The target was a bacterial toxin 47 domain-containing protein: MVTDFNNAGVGNGKDLTGNNWKFDPGKDLDLRRTGKTYNDALDEAFNRTGLPKDQFEVTKWGKDINGKSIPVEWQGPNGASVNMDIPEWNNVKTNGTLGEGPSQPHIGYQTPGKGANRTRGHIFVDGVPATRR

Starting antibody Fv, with heavy chain (HC) and light chain (LC) each numbered sequentially: VH: QVQLVESGGGVVQPGRSLRLSCAASGFDIIEVSVHWVRQAPGKGLEWVAVIKAFEGSTSYIESVKGRFTISRDNSKNTLYLQMNSLRVEDTAVYYCALLPRSEEIPKGNWGQGTLVTVSS VL: DVVMTQSPLSLAVTLGQPASISCRSTQSLEDSKGDSFLNWFQQRPGQSPRRLIYKATNRASGVPDRFSGSESGTDFTLKISRVEAEDVGLYYCMQRGFIPPTFGQGTKVEIK

Predicted structure:
Amino acid sequence: MVTDFNNAGVGNGKDLTGNNWKFDPGKDLDLRRTGKTYNDALDEAFNRTGLPKDQFEVTKWGKDINGKSIPVEWQGPNGASVNMDIPEWNNVKTNGTLGEGPSQPHIGYQTPGKGANRTRGHIFVDGVPATRR
Amino acid sequence: QVQLVESGGGVVQPGRSLRLSCAASGFDIIEVSVHWVRQAPGKGLEWVAVIKAFEGSTSYIESVKGRFTISRDNSKNTLYLQMNSLRVEDTAVYYCALLPRSEEIPKGNWGQGTLVTVSS
Amino acid sequence: DVVMTQSPLSLAVTLGQPASISCRSTQSLEDSKGDSFLNWFQQRPGQSPRRLIYKATNRASGVPDRFSGSESGTDFTLKISRVEAEDVGLYYCMQRGFIPPTFGQGTKVEIK
């Protein structure tokens, strides 16, 4: 019986899981259990796009637990984006696959551009208040 | 139905101030970015300022920075443009407008405009 | 800022004939999905602007099908297949891919 959760290495993402996805410290960041909030993760996500935050605009709203509208997706120039996700499926894999990407709550970001010149990364925090899904 | 109605325009001398209002109906003004766009007589459209949805950050064209302030009052569902230190070059019809990136296309997403004339 | 350049700046068209207005952007307006954030507005005499085209090629609700938009890279075109008397006015392209939004200079369409 496992009564204690493992303290996965902070910043190395060892206990993070997903479908066709693995933690890459070159583009992903694990802020769980650091005291950082989802707002800290948002700030870092915008910084990682390489664009000023004032180039972004909210394109999708979600609702928090109290029903309040909260921004969950931002779009910037040339496909740059920031988003807030709570993936629909949990990490249980009984017979195969989840949707692609990480399974834990995160702030996602995408740099401008296409193909190999574009970076897509994830910043994990203990929780986010709403999801774009 | 979306509607935007500007008011507060008039004739003023250079160096004076005016406050424009834009009353919104059919949507909550906090939920969208709302813009001011102006058109000098016989000239083209010029973007002036935006207040962004929800978080409320603002941006301005360089020629009005430090003189104009965009704001909103969510309880009155109204957008404002405070125009200080007015110059002759600020003479224009001022529109409030929704300029969404998305395919949402509400009718009436531009107001009818309000004329500001700055002259001695 | 992204500069939008329209041509021609003035256009006289025979009633019932086609019209074509070009707009060029100094930067790509395309997102990662291939959508270009370019709008076309119409401003009839004495009226405020209204949107005709969004995302370069999509006709806004209530806009007649004689209006169409097309794109090639950073070049954009608004076409009116058969100009009607009500089409007289000013036409502007505007980019929404970058902040601030920026407009072309405008094209005046007249019936000759």
């Amino acid at each position: 019986m496992v009564t204690d959760f493992n303290n996965a290495g902070v910043g190395n993402g060892k206990d993070l899981t997903g479908n066709n996805w693995k933690f890459d410290p070159g583009k992903d960041l694990d802020l769980r259990r650091t005291g950082k909030t989802y707002n800290d993760a948002l700030d870092e996500a915008f910084n990682r796009t390489g664009l000023p935050k004032d180039q972004f605009e909210v394109t999708k709203w979600g609702k928090d637990i109290n029903g309040k509208s909260i921004p969950v997706e931002w779009q910037g120039p040339n496909g740059a984006s920031v988003n807030m996700d709570i993936p629909e499926w949990n990490n249980v894999k009984t017979n195969g696959t989840l949707g692609e990407g990480p399974s834990q709550p995160h702030i996602g970001y995408q740099t401008p551009g296409k193909g190999a010149n574009r970076t897509r990364g994830h910043i994990f925090v203990d929780g986010v208040p709403a999801t774009r899904r | 139905q979306v509607q935007l109605v500007e008011s507060g325009g008039g004739v003023v001398q250079p160096g004076r101030s005016l406050r424009l209002s834009c009353a919104a109906s059919g949507f909550d003004i906090i939920e969208v970015s709302v813009h001011w766009v102006r058109q000098a007589p016989g000239k083209g459209l010029e973007w002036v300022a935006v207040i962004k949805a929800f978080e409320g950050s603002t941006s301005y064209i360089e020629s009005v920075k430090g003189r104009f302030t965009i704001s909103r009052d969510n309880s009155k569902n109204t957008l404002y443009l405070q125009m200080n230190s007015l110059r002759v070059e600020d003479t224009a019809v001022y529109y409030c407008a929704l300029l969404p990136r998305s395919e949402e296309i509400p009718k009436g997403n531009w107001g009818q405009g309000t004329l500001v004339t700055v002259s001695s | 800022d992204v500069v939008m350049t329209q041509s021609p700046l003035s256009l006289a068209v025979t009633l019932g004939q086609p019209a074509s207005i070009s707009c060029r952007s100094t930067q790509s307006l395309e997102d990662s999905k291939g959508d270009s954030f370019l709008n076309w507005f119409q401003q009839r005499p004495g009226q405020s602007p209204r949107r005709l085209i969004y995302k370069a090629t999509n006709r806004a609700s209530g806009v007649p099908d004689r209006f169409s938009g097309s794109e090639s890279g950073t070049d954009f075109t608004l076409k009116i297949s058969r100009v009607e008397a009500e089409d007289v006015g000013l036409y502007y392209c505007m980019q929404r891919g970058f902040i601030p939004p920026t407009f072309g200079q405008g094209t005046k369409v007249e019936i000759k």

Every structure and outcome below came from a model's prediction, and none from an experiment.

## Step 1: LC Asp31 and Ile99

Introducing LC Asp31→Asn and LC Ile99→Thr sharply lowered the predicted affinity relative to the starting design, which remained the incumbent. In CDR-L1, Asp31 had only grazed target Asn78, Gly79 and Lys114. In CDR-L3, Ile99 had rested against target Gln55 and hydrogen-bonded to it through the backbone. The variant could not be placed reliably. Losing a negative charge near the lysine may have mattered, but the substitutions were not separated.

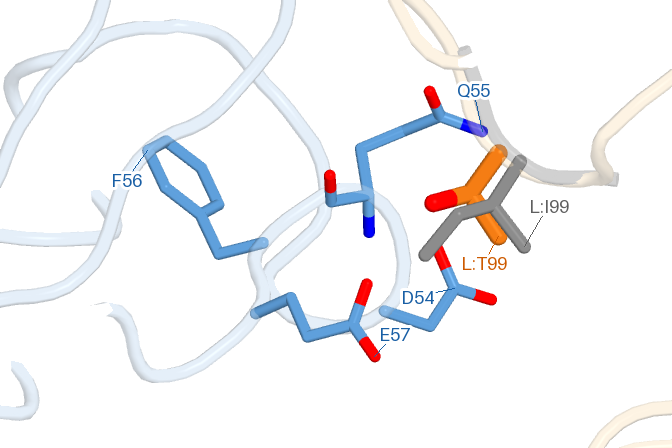
LC Ile99→Thr, laid onto the earlier pose by target Asp54 to Glu57, with the old side chain gray, the new one orange and target residues blue. Here and below, any dashes link polar atoms that lie close in one sampled model; the text counts only contacts that most of the models share.

## Step 2: LC Leu29 and Arg96

I'd call LC Leu29→Met with LC Arg96→Val a heavy loser for predicted binding. Leu29 in CDR-L1 had scarcely reached target Asn78, whereas Arg96 in CDR-L3 had formed a salt bridge with Glu57 on a target strand. No dependable pose emerged. Valine cannot pair with a carboxylate, making the lost arginine the likelier cause.

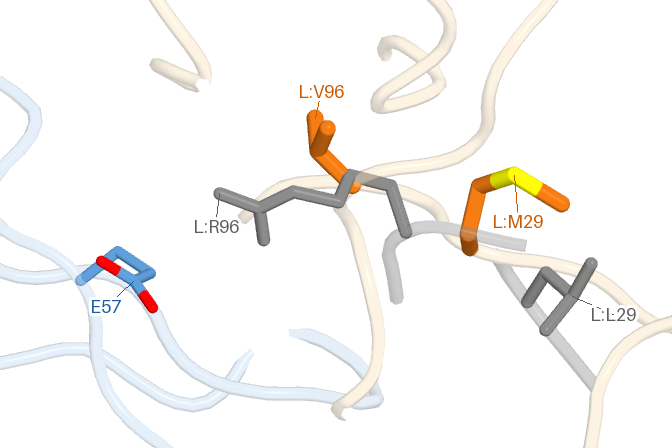
LC Arg96→Val and LC Leu29→Met, with target Glu57.

## Step 3: LC Gly34

So, LC Gly34→Asp versus the incumbent: the variant was predicted to bind tighter, and it took over. The CDR-L1 glycine had made no lasting contact, but aspartate formed a salt bridge with target Lys114, a loop residue already paired with LC Glu30. The added charge pairing apparently outweighed two losses elsewhere: HC Phe54 left target Pro71, and LC Ser32 gave up its hydrogen bond to target Gln110.

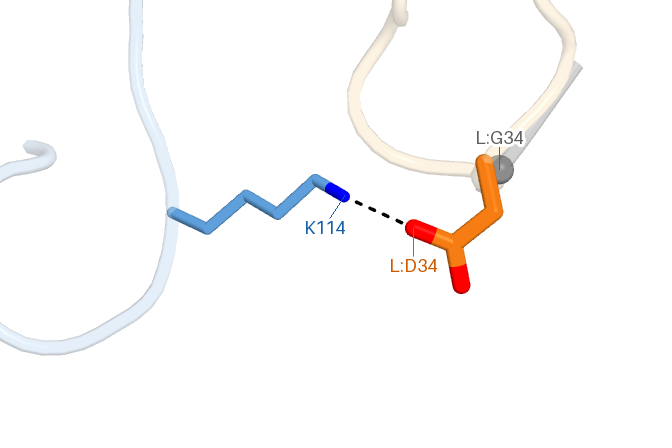
LC Gly34→Asp, with target Lys114.

## Step 4: HC Ser33 and LC Ile99

Introducing HC Ser33→Asp and LC Ile99→Leu left the predicted affinity about the same, and the incumbent stayed. Ser33 in CDR-H1 had brushed target Glu57, and aspartate put a like charge beside it. Leucine kept the backbone hydrogen bond to target Gln55 but lost isoleucine's packing against Gln55 and Glu57. New packing may have offset these costs: HC Glu31 on target Trp61, HC Lys52 on target Asp54, and HC Phe54 on target Pro71.

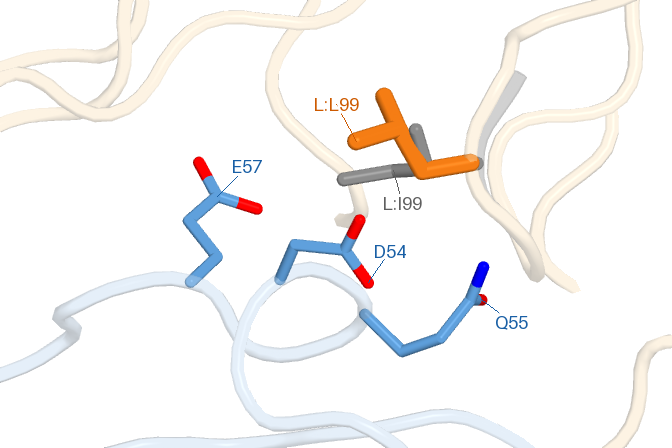
LC Ile99→Leu, with target Asp54, Gln55 and Glu57.

## Step 5: LC Glu30

I'd call LC Glu30→Leu a loser for predicted binding, by a wide margin. This CDR-L1 glutamate had joined target Lys114 in a salt bridge while its backbone hydrogen-bonded to target Asn78. With leucine, the model found no convincing arrangement. This suggested that the charge was valuable even with LC Asp34 engaging the same lysine.

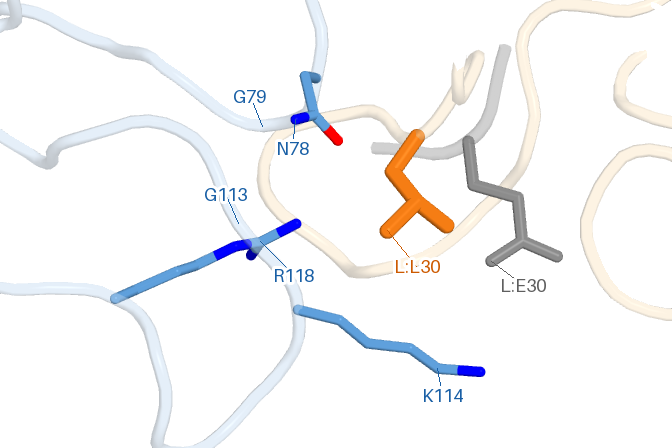
LC Glu30→Leu, with target Asn78, Gly79 and Lys114 among the residues drawn.

## Step 6: HC Phe54 and Glu55

So, HC Phe54→Gly with HC Glu55→Asp versus the incumbent: the variant was expected to bind tighter, and both CDR-H2 substitutions were carried forward. Phe54 had lain against target Trp61, which glycine hardly reached. Neither acid at HC position 55 held a steady contact. The contacts did not explain the gain, though the aromatic ring was evidently dispensable here.

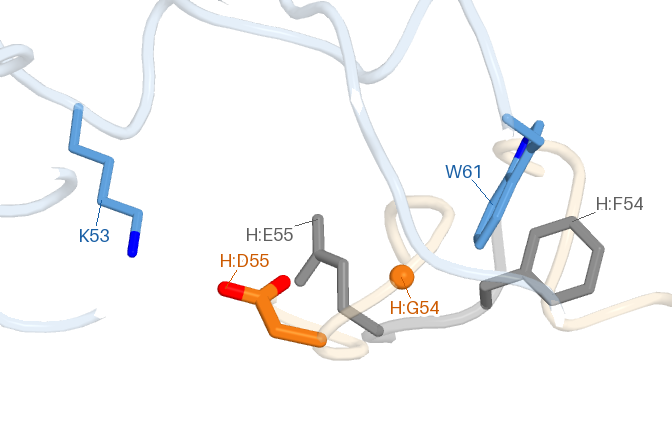
HC Phe54→Gly and HC Glu55→Asp, with target Lys53 and Trp61.

## Step 7: LC Arg96 and Ile99

Introducing LC Arg96→Thr and LC Ile99→Thr lowered the predicted affinity, so neither was kept. Thr96 lost the salt bridge to target Glu57 and found no replacement partner. Thr99 retained the contacts with target Gln55 and added a hydrogen bond to the target's Asp54 backbone, but no longer packed on Glu57. That glutamate instead gained a hydrogen bond from HC Ser33, plus packing and a salt bridge from HC Lys52. These seemingly did not make up for the arginine, although Thr99 may have shared the blame.

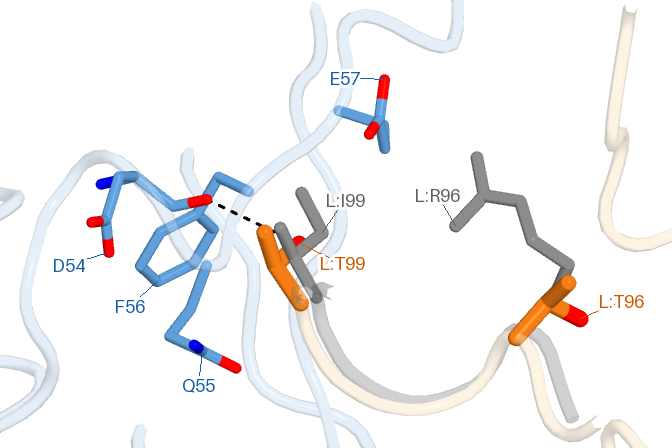
LC Ile99→Thr and LC Arg96→Thr, with target Asp54 to Glu57.

## Step 8: HC Arg101 and LC Gly97

I'd call HC Arg101→Leu with LC Gly97→Arg a severe loser for predicted binding. Arg101 in CDR-H3 had leaned on target Gln75 and hydrogen-bonded to the backbone of target Gly76. Gly97 in CDR-L3 had lightly touched target Gly76 and Pro77. The variant had no trustworthy pose. Leucine's side chain cannot donate a hydrogen bond, and arginine may have been too large for the glycine's place; either could have been responsible.

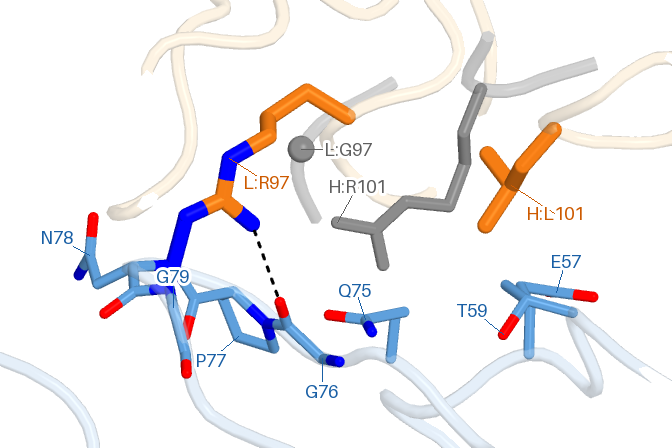
HC Arg101→Leu and LC Gly97→Arg, with target Glu57 and Gln75 to Gly79 among the residues drawn.

## Step 9: LC Asp31 and Ser32

So, LC Asp31→Leu with LC Ser32→Pro versus the incumbent: the variant was predicted to bind far more weakly. Both original residues had only skimmed the target, Asp31 near Asn78, Gly79 and Lys114, and Ser32 near Gly79, Gln110, Gly113, Lys114 and Arg118. The complex could not be modelled with confidence. Such faint contacts explained little, but proline may have distorted CDR-L1, and, as in step 1, an acid near Lys114 was gone.

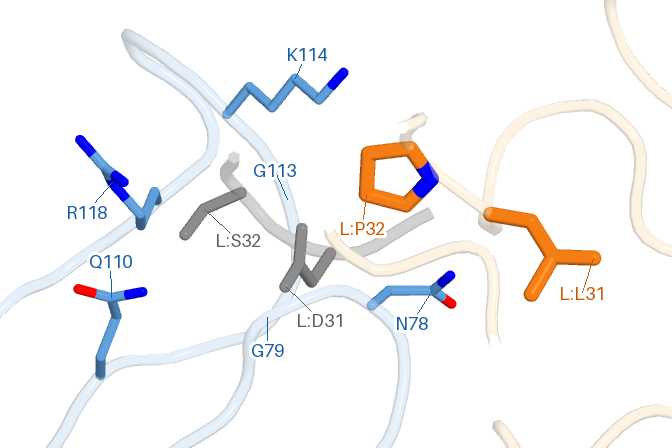
LC Ser32→Pro and LC Asp31→Leu, laid onto the earlier pose by target Asn78, Gln110, Lys114 and Arg118.

## Step 10: HC Lys52 and LC Arg96

Introducing HC Lys52→Tyr and LC Arg96→Glu greatly lowered the predicted affinity. Lys52 in CDR-H2 had hydrogen-bonded to the backbone of target Asp54 and Phe56, and Arg96 had paired with target Glu57. No reliable pose remained. The variant removed positive charge facing an acidic stretch and could have set glutamate against glutamate, so both substitutions were suspect.

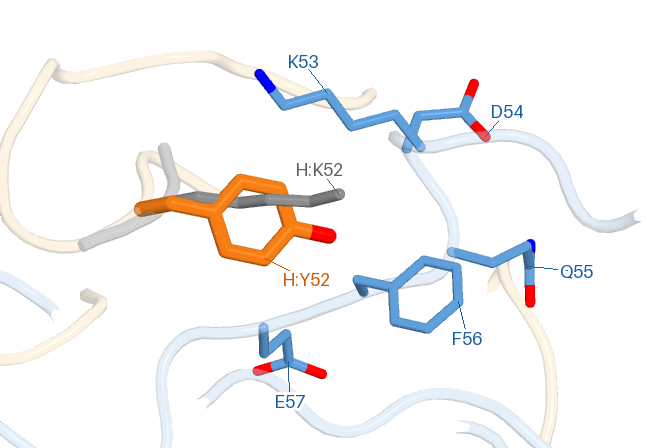
HC Lys52→Tyr, laid onto the earlier pose by target Lys53 to Glu57.

## Step 11: LC Glu30

I'd call LC Glu30→Leu, now made on the incumbent from step 6, a loser for predicted binding. This time a pose was obtained. Leucine packed against target Asn78 and Lys114 and made a backbone-to-backbone hydrogen bond with target Gly79. However, the Lys114 salt bridge disappeared, as did the backbone hydrogen bonds to Asn78 from this position and LC Ser28. The loss was smaller than in step 5, but nonpolar contact again seemed a poor exchange for charge pairing.

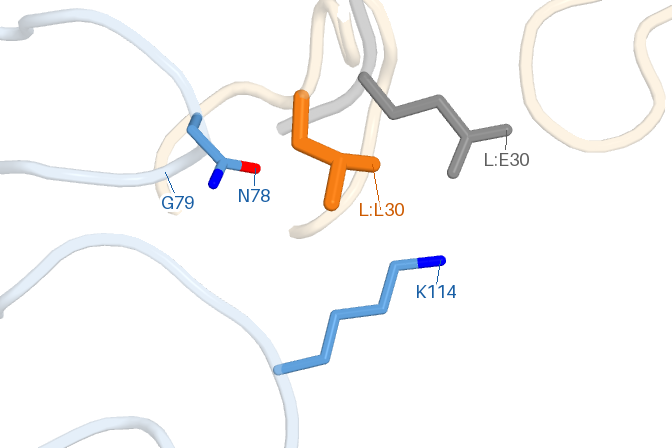
LC Glu30→Leu, with target Asn78, Gly79 and Lys114.

## Step 12: HC Ser33 and Arg101

So, HC Ser33→Thr with HC Arg101→Ile versus the incumbent: the variant was modelled as the weaker binder. Thr33 packed against target Glu57, which serine had merely grazed. Ile101 also settled on Glu57, abandoning arginine's contact with target Gln75 and hydrogen bond to target Gly76. LC Asp34 gained packing on target Lys114. Together with step 8, this hinted that HC position 101 needed a long hydrogen-bond donor, though it was never changed alone.

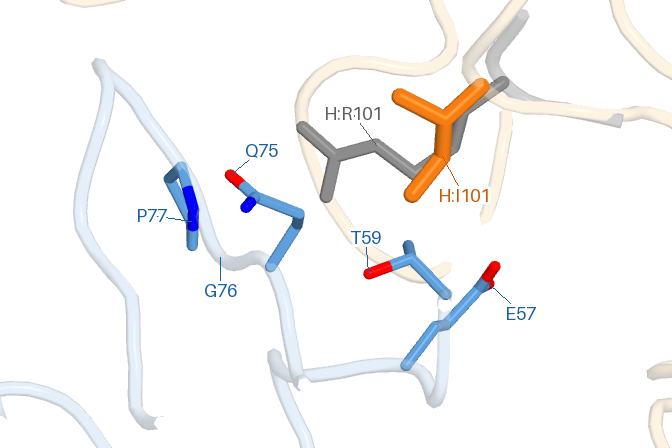
HC Arg101→Ile, with target Glu57, Thr59, Gln75, Gly76 and Pro77.

## Step 13: LC Ser32 and Ile99

Introducing LC Ser32→His and LC Ile99→Tyr raised the predicted affinity, and the variant became the incumbent. Where serine had made only glancing contacts, histidine hydrogen-bonded to target Gln110 and packed against target Arg118. Tyrosine preserved the backbone hydrogen bond and packing with target Gln55, and exchanged packing on target Glu57 for a hydrogen bond. Both rings offered reach and a polar group, plausibly suiting this polar surface, but their contributions were not separated.

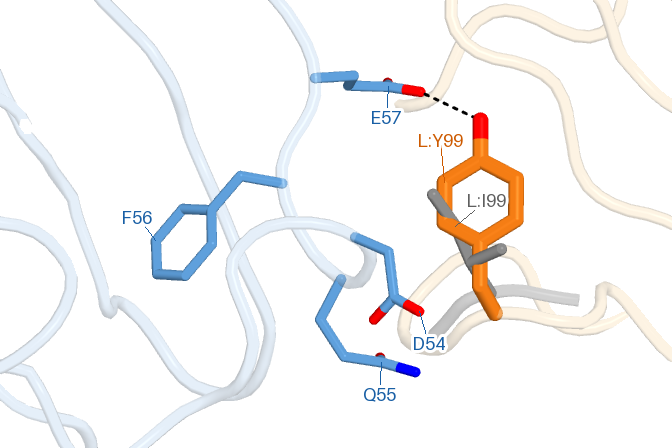
LC Ile99→Tyr, with target Asp54 to Glu57.

## Step 14: HC Lys52

I'd call HC Lys52→Ile a major loser for predicted binding. Lysine had hydrogen-bonded to the backbone of target Asp54 and Phe56, near the end of a short helix. With isoleucine, no credible pose was found. This lone substitution implicated the lysine directly, probably because its long chain delivers an amino group to backbone carbonyls, which neither isoleucine nor the tyrosine of step 10 can do.

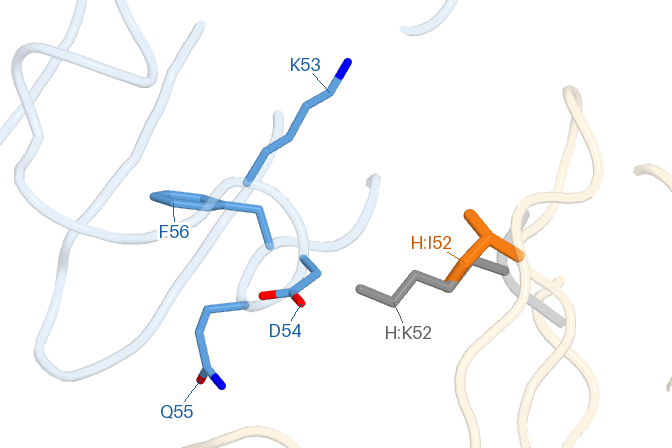
HC Lys52→Ile, laid onto the earlier pose by target Lys53 to Phe56.

## What the predictions favored

The best design came from step 13 and carried HC Phe54→Gly, HC Glu55→Asp, LC Ser32→His, LC Gly34→Asp and LC Ile99→Tyr. It was predicted to bind far better than the start, with moderate confidence in its interface.

Final sequence: VH: QVQLVESGGGVVQPGRSLRLSCAASGFDIIEVSVHWVRQAPGKGLEWVAVIKAGDGSTSYIESVKGRFTISRDNSKNTLYLQMNSLRVEDTAVYYCALLPRSEEIPKGNWGQGTLVTVSS VL: DVVMTQSPLSLAVTLGQPASISCRSTQSLEDHKDDSFLNWFQQRPGQSPRRLIYKATNRASGVPDRFSGSESGTDFTLKISRVEAEDVGLYYCMQRGFYPPTFGQGTKVEIK

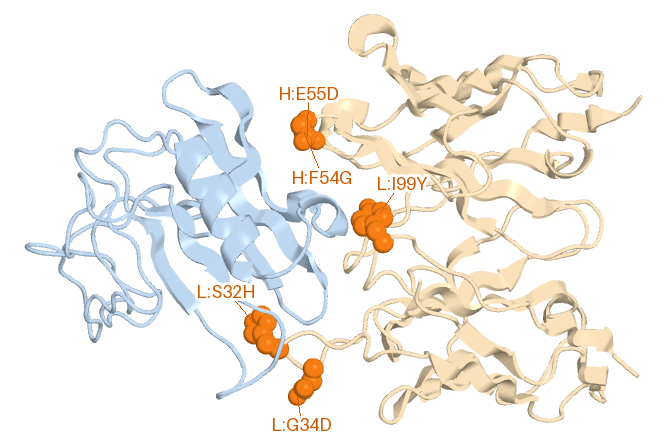
The whole final complex, with the target pale blue, the binder pale orange and side chains that differ from the start as orange spheres.

The predictions favored matching the target's charges patch by patch. The target's Asp54 to Glu57 stretch called for long basic side chains: HC Lys52 for its backbone and LC Arg96 for Glu57. Target Lys114 called for acids at LC positions 30 and 34. Single substitutions supported Lys52, Glu30 and Asp34, while the evidence for Arg96, and for HC Arg101 at target Gly76, came from paired changes.

Polar rings at LC positions 32 and 99 were favored together, reaching target Gln110 and Arg118, and Gln55 and Glu57, respectively. The backbones of LC Ser28 and Glu30 held target Asn78, LC Phe98 covered target Pro77, and HC Glu31 lay against target Trp61, where HC position 54 needed no ring.

The main thing to avoid was replacing the charged anchors with nonpolar or short neutral side chains, even when new packing appeared. Less certainly, the predictions also argued against removing LC Asp31, putting proline at LC position 32, or adding bulk at LC Gly97.